# A minibinder against a bacterial cold-shock domain

The target was a bacterial protein containing a cold-shock domain, a small β-barrel fold known for binding nucleic acids. Its site was a face of exposed aromatic side chains, bordered by charged residues.

Target sequence: MPTGTVKFFNTEKGYGFIANEDGSGDNFVHITALERAGMTTLNKDQRVSYDLETDQRGKTAAVNVQPA

Starting minibinder, 82 residues: SNVSAKELERILMELIEEKSRDLSPEEREDLRRAAREVFAETGGRFKSLEEIAEKMVEKLPVDDDVIMKLGEISNALERRVQ

The binder laid helices 3 and 4 and their connecting loop across target F8, Y15, F17 and F28, with target K7, K13, D26, R57 and K59 around the rim. Every structure and binding outcome came from prediction rather than measurement. Each mutant was made from the best binder so far, the working design, and compared with it.

## The charged rim and the aromatic face

The first mutant, D22E+E50K, altered binder D22, which formed a salt bridge with target K59, and E50 in helix 3, which lay against target K7 and paired with K44. Given these mutations, the model expected greatly diminished binding. No reliable pose emerged. A lysine at position 50 may have repelled the target lysines, although D22E was not tested separately.

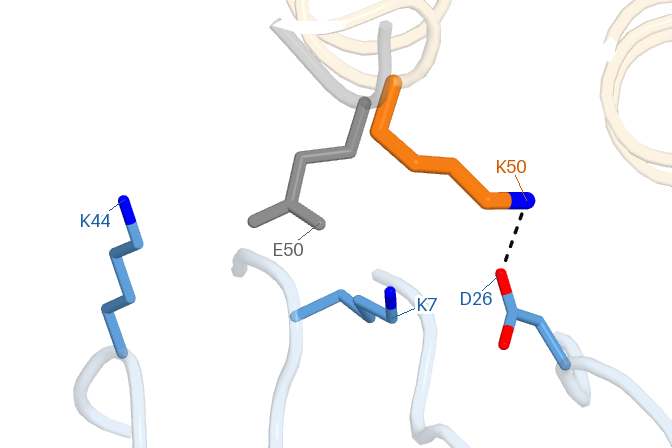
E50K near target K7, D26 and K44, with the old side chain gray, the new one orange and target residues blue. Here and below, any dashes link polar atoms that lie close in one sampled model; only those that persist from model to model count as bonds in the text.

In helix 4, I67Y+G71W replaced an isoleucine resting on target Y15, F17 and F28 and a glycine that grazed F17. The mutant's predicted affinity decreased. Its placement was uncertain, but two large rings could have crowded the helix away from the sheet.

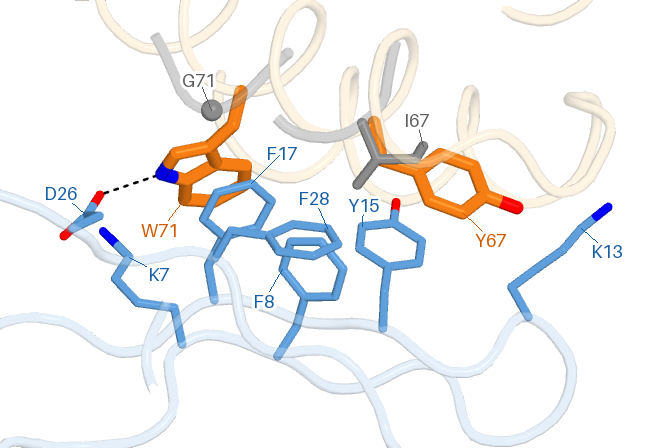
I67Y+G71W among target residues including Y15, F17 and F28.

E50F+N75Y put rings in place of the glutamate beside target K7 and K44 and an asparagine touching target D26. The prediction placed it below the working design, with no dependable pose. Losing an acid beside the lysines was one plausible cost.

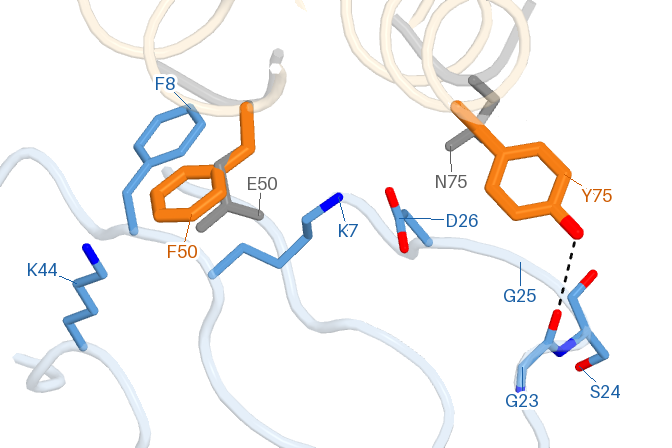
E50F+N75Y near target K7, F8, D26 and K44.

D22K+V57F+E78Y changed the salt-bridge partners of target K59 and K7, together with binder V57, which nestled among target F8, N10, K13 and Y15. The model expected weaker binding and could not settle on a complex. Either the lost acids or the bulk of phenylalanine could have been responsible.

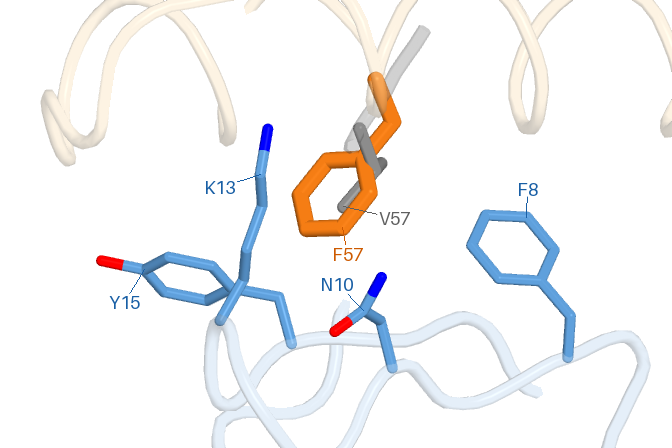
V57F among target F8, N10, K13 and Y15.

E54L+E58R replaced two helix 3 glutamates, the first lying on target F8 and the second brushing target N10 and K13. Computed affinity fell sharply, and the new contacts could not be assigned. A more positive helix may have been poorly suited to this lysine-bearing edge.

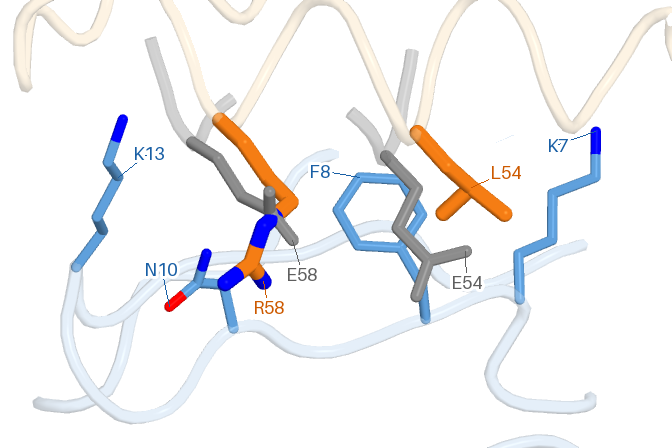
E54L+E58R beside target K7, F8, N10 and K13.

D64E+E72R lengthened an aspartate that lightly touched target Y15, F28 and H30, and reversed the charge of a glutamate paired with target K59. Modelling ranked it far below the working design. No trustworthy pose was found, though repulsion between the arginine and target K59 was a reasonable suspicion.

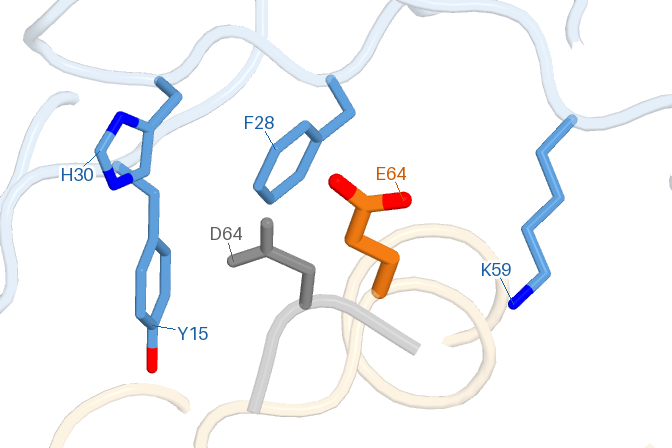
D64E near target Y15, F28, H30 and K59.

## The two helices and their connecting loop

I67M+S74Y changed the isoleucine on target Y15, F17 and F28 and a helix 4 serine with no consistent contact. The model expected improved binding, and this mutant became the working design. Binder M67 lay on target Y15 and F28, while Y74 reached target D26. Target Y15 also changed partners, losing binder V57 and P61 but gaining packing from V62 and a hydrogen bond from D64. Flexible methionine may have let the helix settle, or tyrosine may have usefully widened the interface.

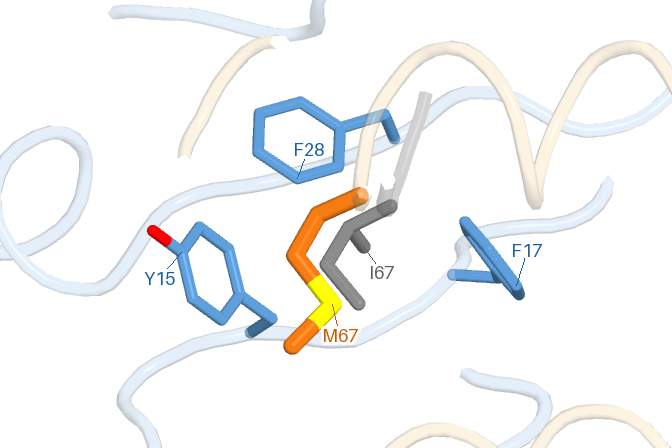
I67M against target Y15, F17 and F28.

E50R+E78L removed two glutamates that both paired with target K7; the first also paired with target K44, and the second sat near the like-charged target D26. Predicted affinity dropped steeply, leaving no credible pose. The result again suggested that position 50 favored an acid, although E78L may have contributed.

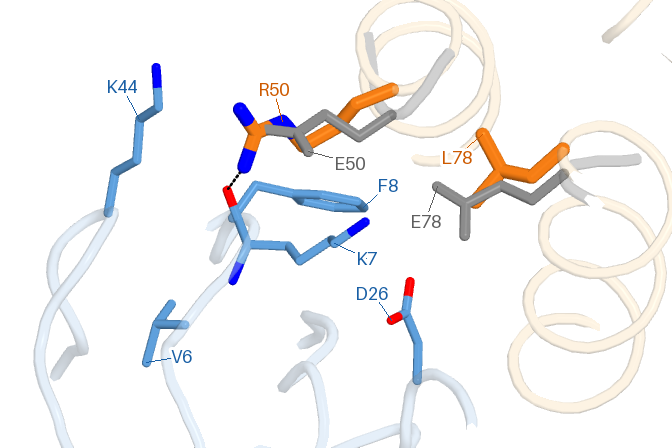
E50R+E78L near target K7, D26 and K44.

In the connecting loop, L60H+D63N altered a leucine with a backbone hydrogen bond to target K13 and an aspartate that skimmed target Y15. The prediction placed it above the working design, and both mutations were kept. Their own contacts were unchanged and did not explain the gain. Binder D64, however, now pressed against target Y15, F28 and K59, while binder M68 left target T60, suggesting an indirect effect through the shape of the loop.

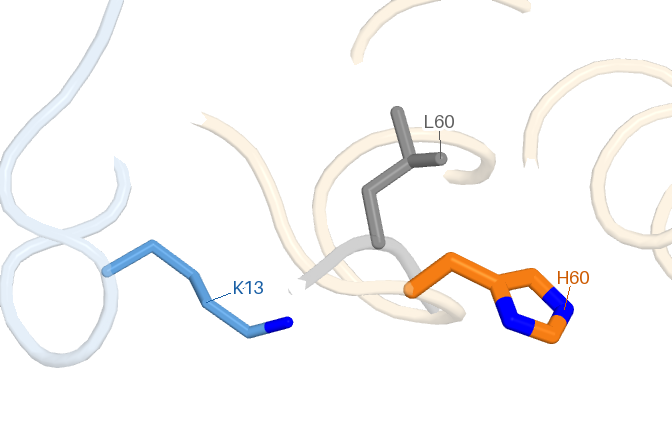
L60H beside target K13.

D30N+M68Q+E78K replaced a methionine lying on target F28 and K59, along with two acids that had no stable target contact at this stage, D30 in helix 2 and E78 in helix 4. The model expected much stronger binding, and all three mutations were carried forward. Binder Q68 stayed against target K59 and hydrogen-bonded to the backbone of target T60. Binder K78 formed a salt bridge with target D26, D65 gained packing on target K59, and N30 still had no partner. The new polar interactions probably helped, but no mutation could be credited alone.

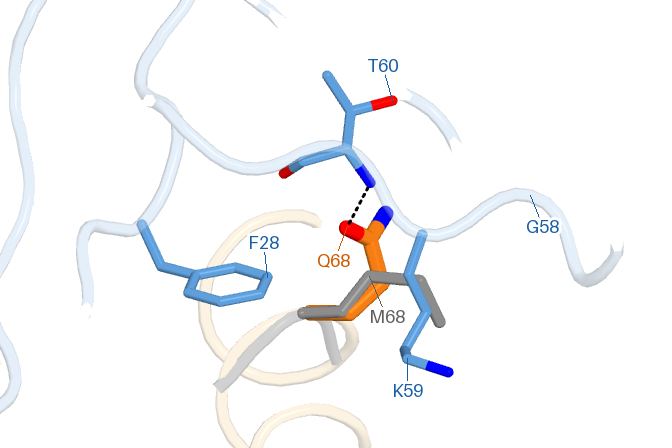
M68Q among target F28, G58, K59 and T60.

## Helix 4 over the central strands

N63D+D64P+M67F changed an asparagine grazing target Y15, an aspartate that hydrogen-bonded to Y15 and also touched F28 and K59, and the methionine now covering target Y15, F17 and F28. Modelled affinity decreased greatly, and no pose was convincing. Proline could not offer the polar side chain of aspartate, while phenylalanine, like tyrosine earlier, may have been too rigid and bulky for position 67.

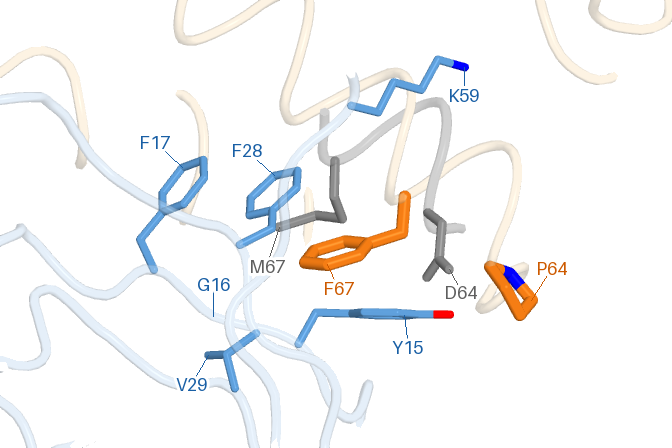
D64P+M67F near target Y15, F17, F28 and K59.

D65Y+Q68I replaced the aspartate bridging target R57 and K59 and the glutamine bonded to the target T60 backbone. The calculation put this mutant far below the working design and left its placement unresolved. Tyrosine lacks the charge and isoleucine the hydrogen-bonding side chain, so both interactions were probably lost.

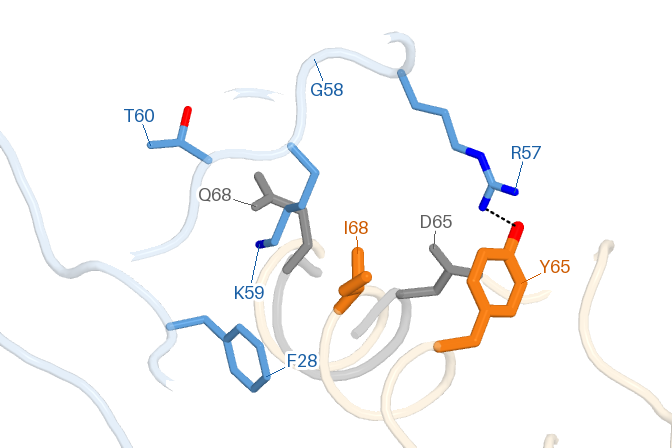
D65Y+Q68I beside target F28, R57, K59 and T60.

V62L+G71Q enlarged a loop valine resting on target K13 and Y15 and the glycine just touching target F17. The model expected far weaker binding. Binder L62 kept the same partners, while Q71 contacted target F17, D26 and N27 and hydrogen-bonded to the backbone of F28 and T60. Elsewhere, binder A53 and Y74 reached target F17, but V57 lost its backbone hydrogen bond to target K13, and D64 its packing on target Y15 and K59. A side chain at position 71 may have shifted the binder, adding contacts at the expense of more valuable ones.

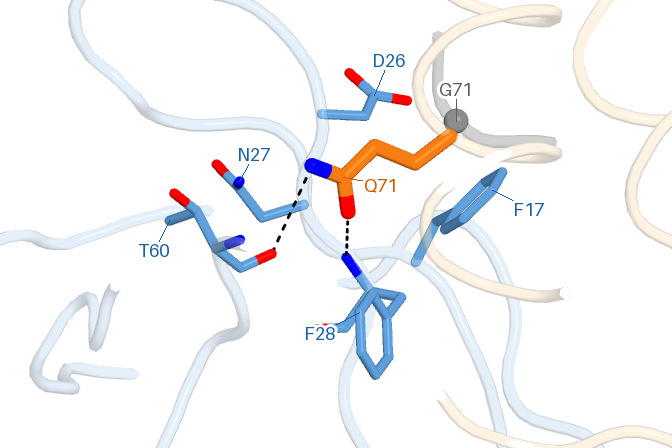
G71Q among target F17, D26, N27, F28 and T60.

N63I+D64W+G71W replaced the asparagine near target Y15, the aspartate bonded to that tyrosine, and the glycine over target F17. Predicted affinity fell heavily, with no reliable complex. Lost hydrogen bonding and crowding by the tryptophans were both plausible causes.

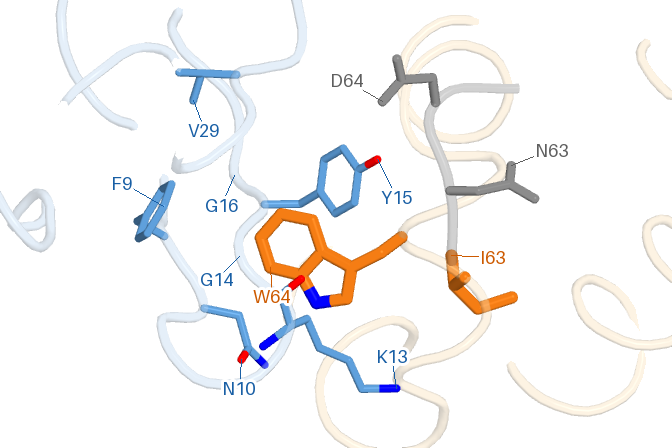
N63I+D64W, laid onto the earlier design's pose, near target N10, K13 and Y15.

D65K+Q68D reversed the charge facing target R57 and K59 and put a shorter, acidic residue in place of the glutamine bonded to target T60. Modelling placed it far beneath the working design and gave no firm pose. The lysine would presumably have been repelled, and the aspartate could not donate a side-chain hydrogen bond as glutamine can.

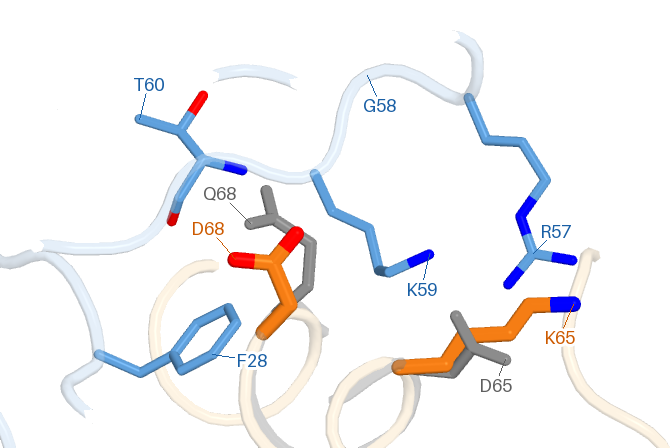
D65K+Q68D, superimposed on the earlier design's pose, beside target R57, K59 and T60.

H60D+N63Y+G71V altered the histidine with a backbone hydrogen bond to target K13 and the residues brushing target Y15 and F17. Binding was expected to be greatly diminished. Binder D60 retained the backbone bond, Y63 made no lasting contact, and V71 lay against target F17, D26, N27 and F28. Despite added packing elsewhere, binder V57 and D64 lost their hydrogen bonds to target K13 and Y15. As with glutamine, filling position 71 may have displaced the binder, although the loop mutations could also have done so.

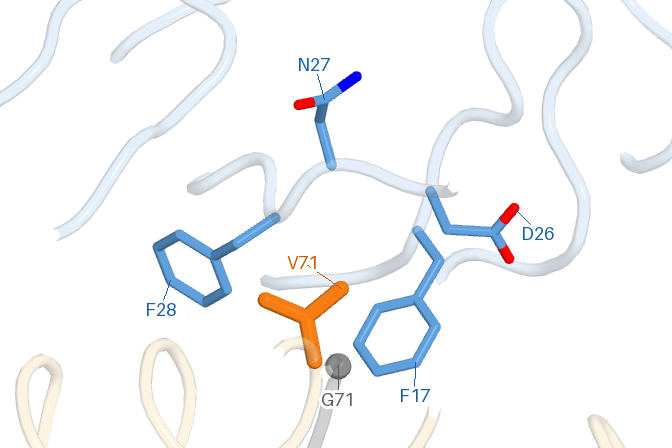
G71V against target F17, D26, N27 and F28.

## The edge at target K7 and D26

E50D+K78T shortened the acid paired with target K7 and replaced the lysine paired with target D26. Predicted affinity was roughly maintained, and the working design was retained. Binder D50 preserved the salt bridge, though it lay near the like-charged target D26, and T78 had no stable contact. Either acid therefore seemed acceptable at position 50, and the salt bridge from position 78 appeared dispensable, unless the two effects offset each other.

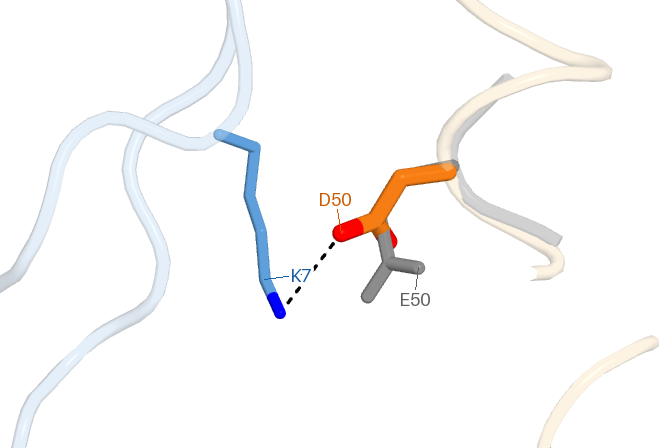
E50D beside target K7.

## The interface as a whole

The best design carried D30N+L60H+D63N+I67M+M68Q+S74Y+E78K. Its interface was modelled with confidence, and its predicted binding was far better than that of the starting design.

Its sequence was: SNVSAKELERILMELIEEKSRDLSPEERENLRRAAREVFAETGGRFKSLEEIAEKMVEKHPVNDDVMQKLGEIYNALKRRVQ

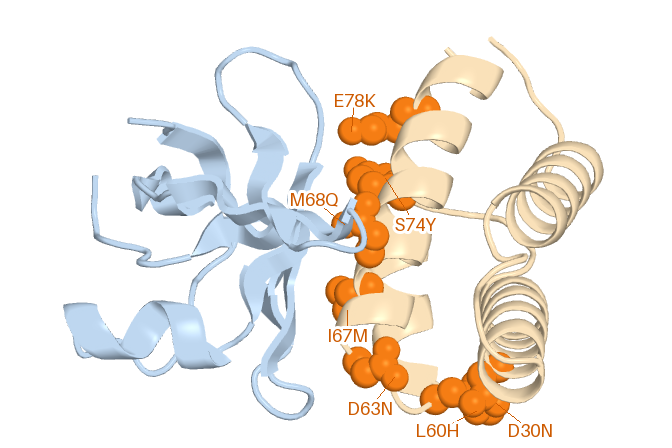
The final complex, with the target pale blue, the binder pale orange and side chains that differ from the start as orange spheres.

Because mutations always came in groups, the preferences of single positions remained inferences. Over target F8, Y15, F17 and F28, the predictions favored modest nonpolar side chains: binder A53, V57, V62, L70 and a flexible M67, with glycine at 71 leaving room for a close approach. Around this center they favored an acid at binder position 50 for target K7, aspartate at 64 for target Y15, an acid at 65 for target R57 and K59, and glutamine at 68 for the target T60 backbone. Binder H60 and N63 in the loop, and Y74 against target D26, also accompanied predicted gains.

The predictions disfavored mutants that put positive charge opposite the target's basic rim, an aromatic ring at binder position 67, or any of the tested side chains at 71. They favored preserving the hydrogen bonds to target K13 and Y15 over adding contacts in the middle of the sheet.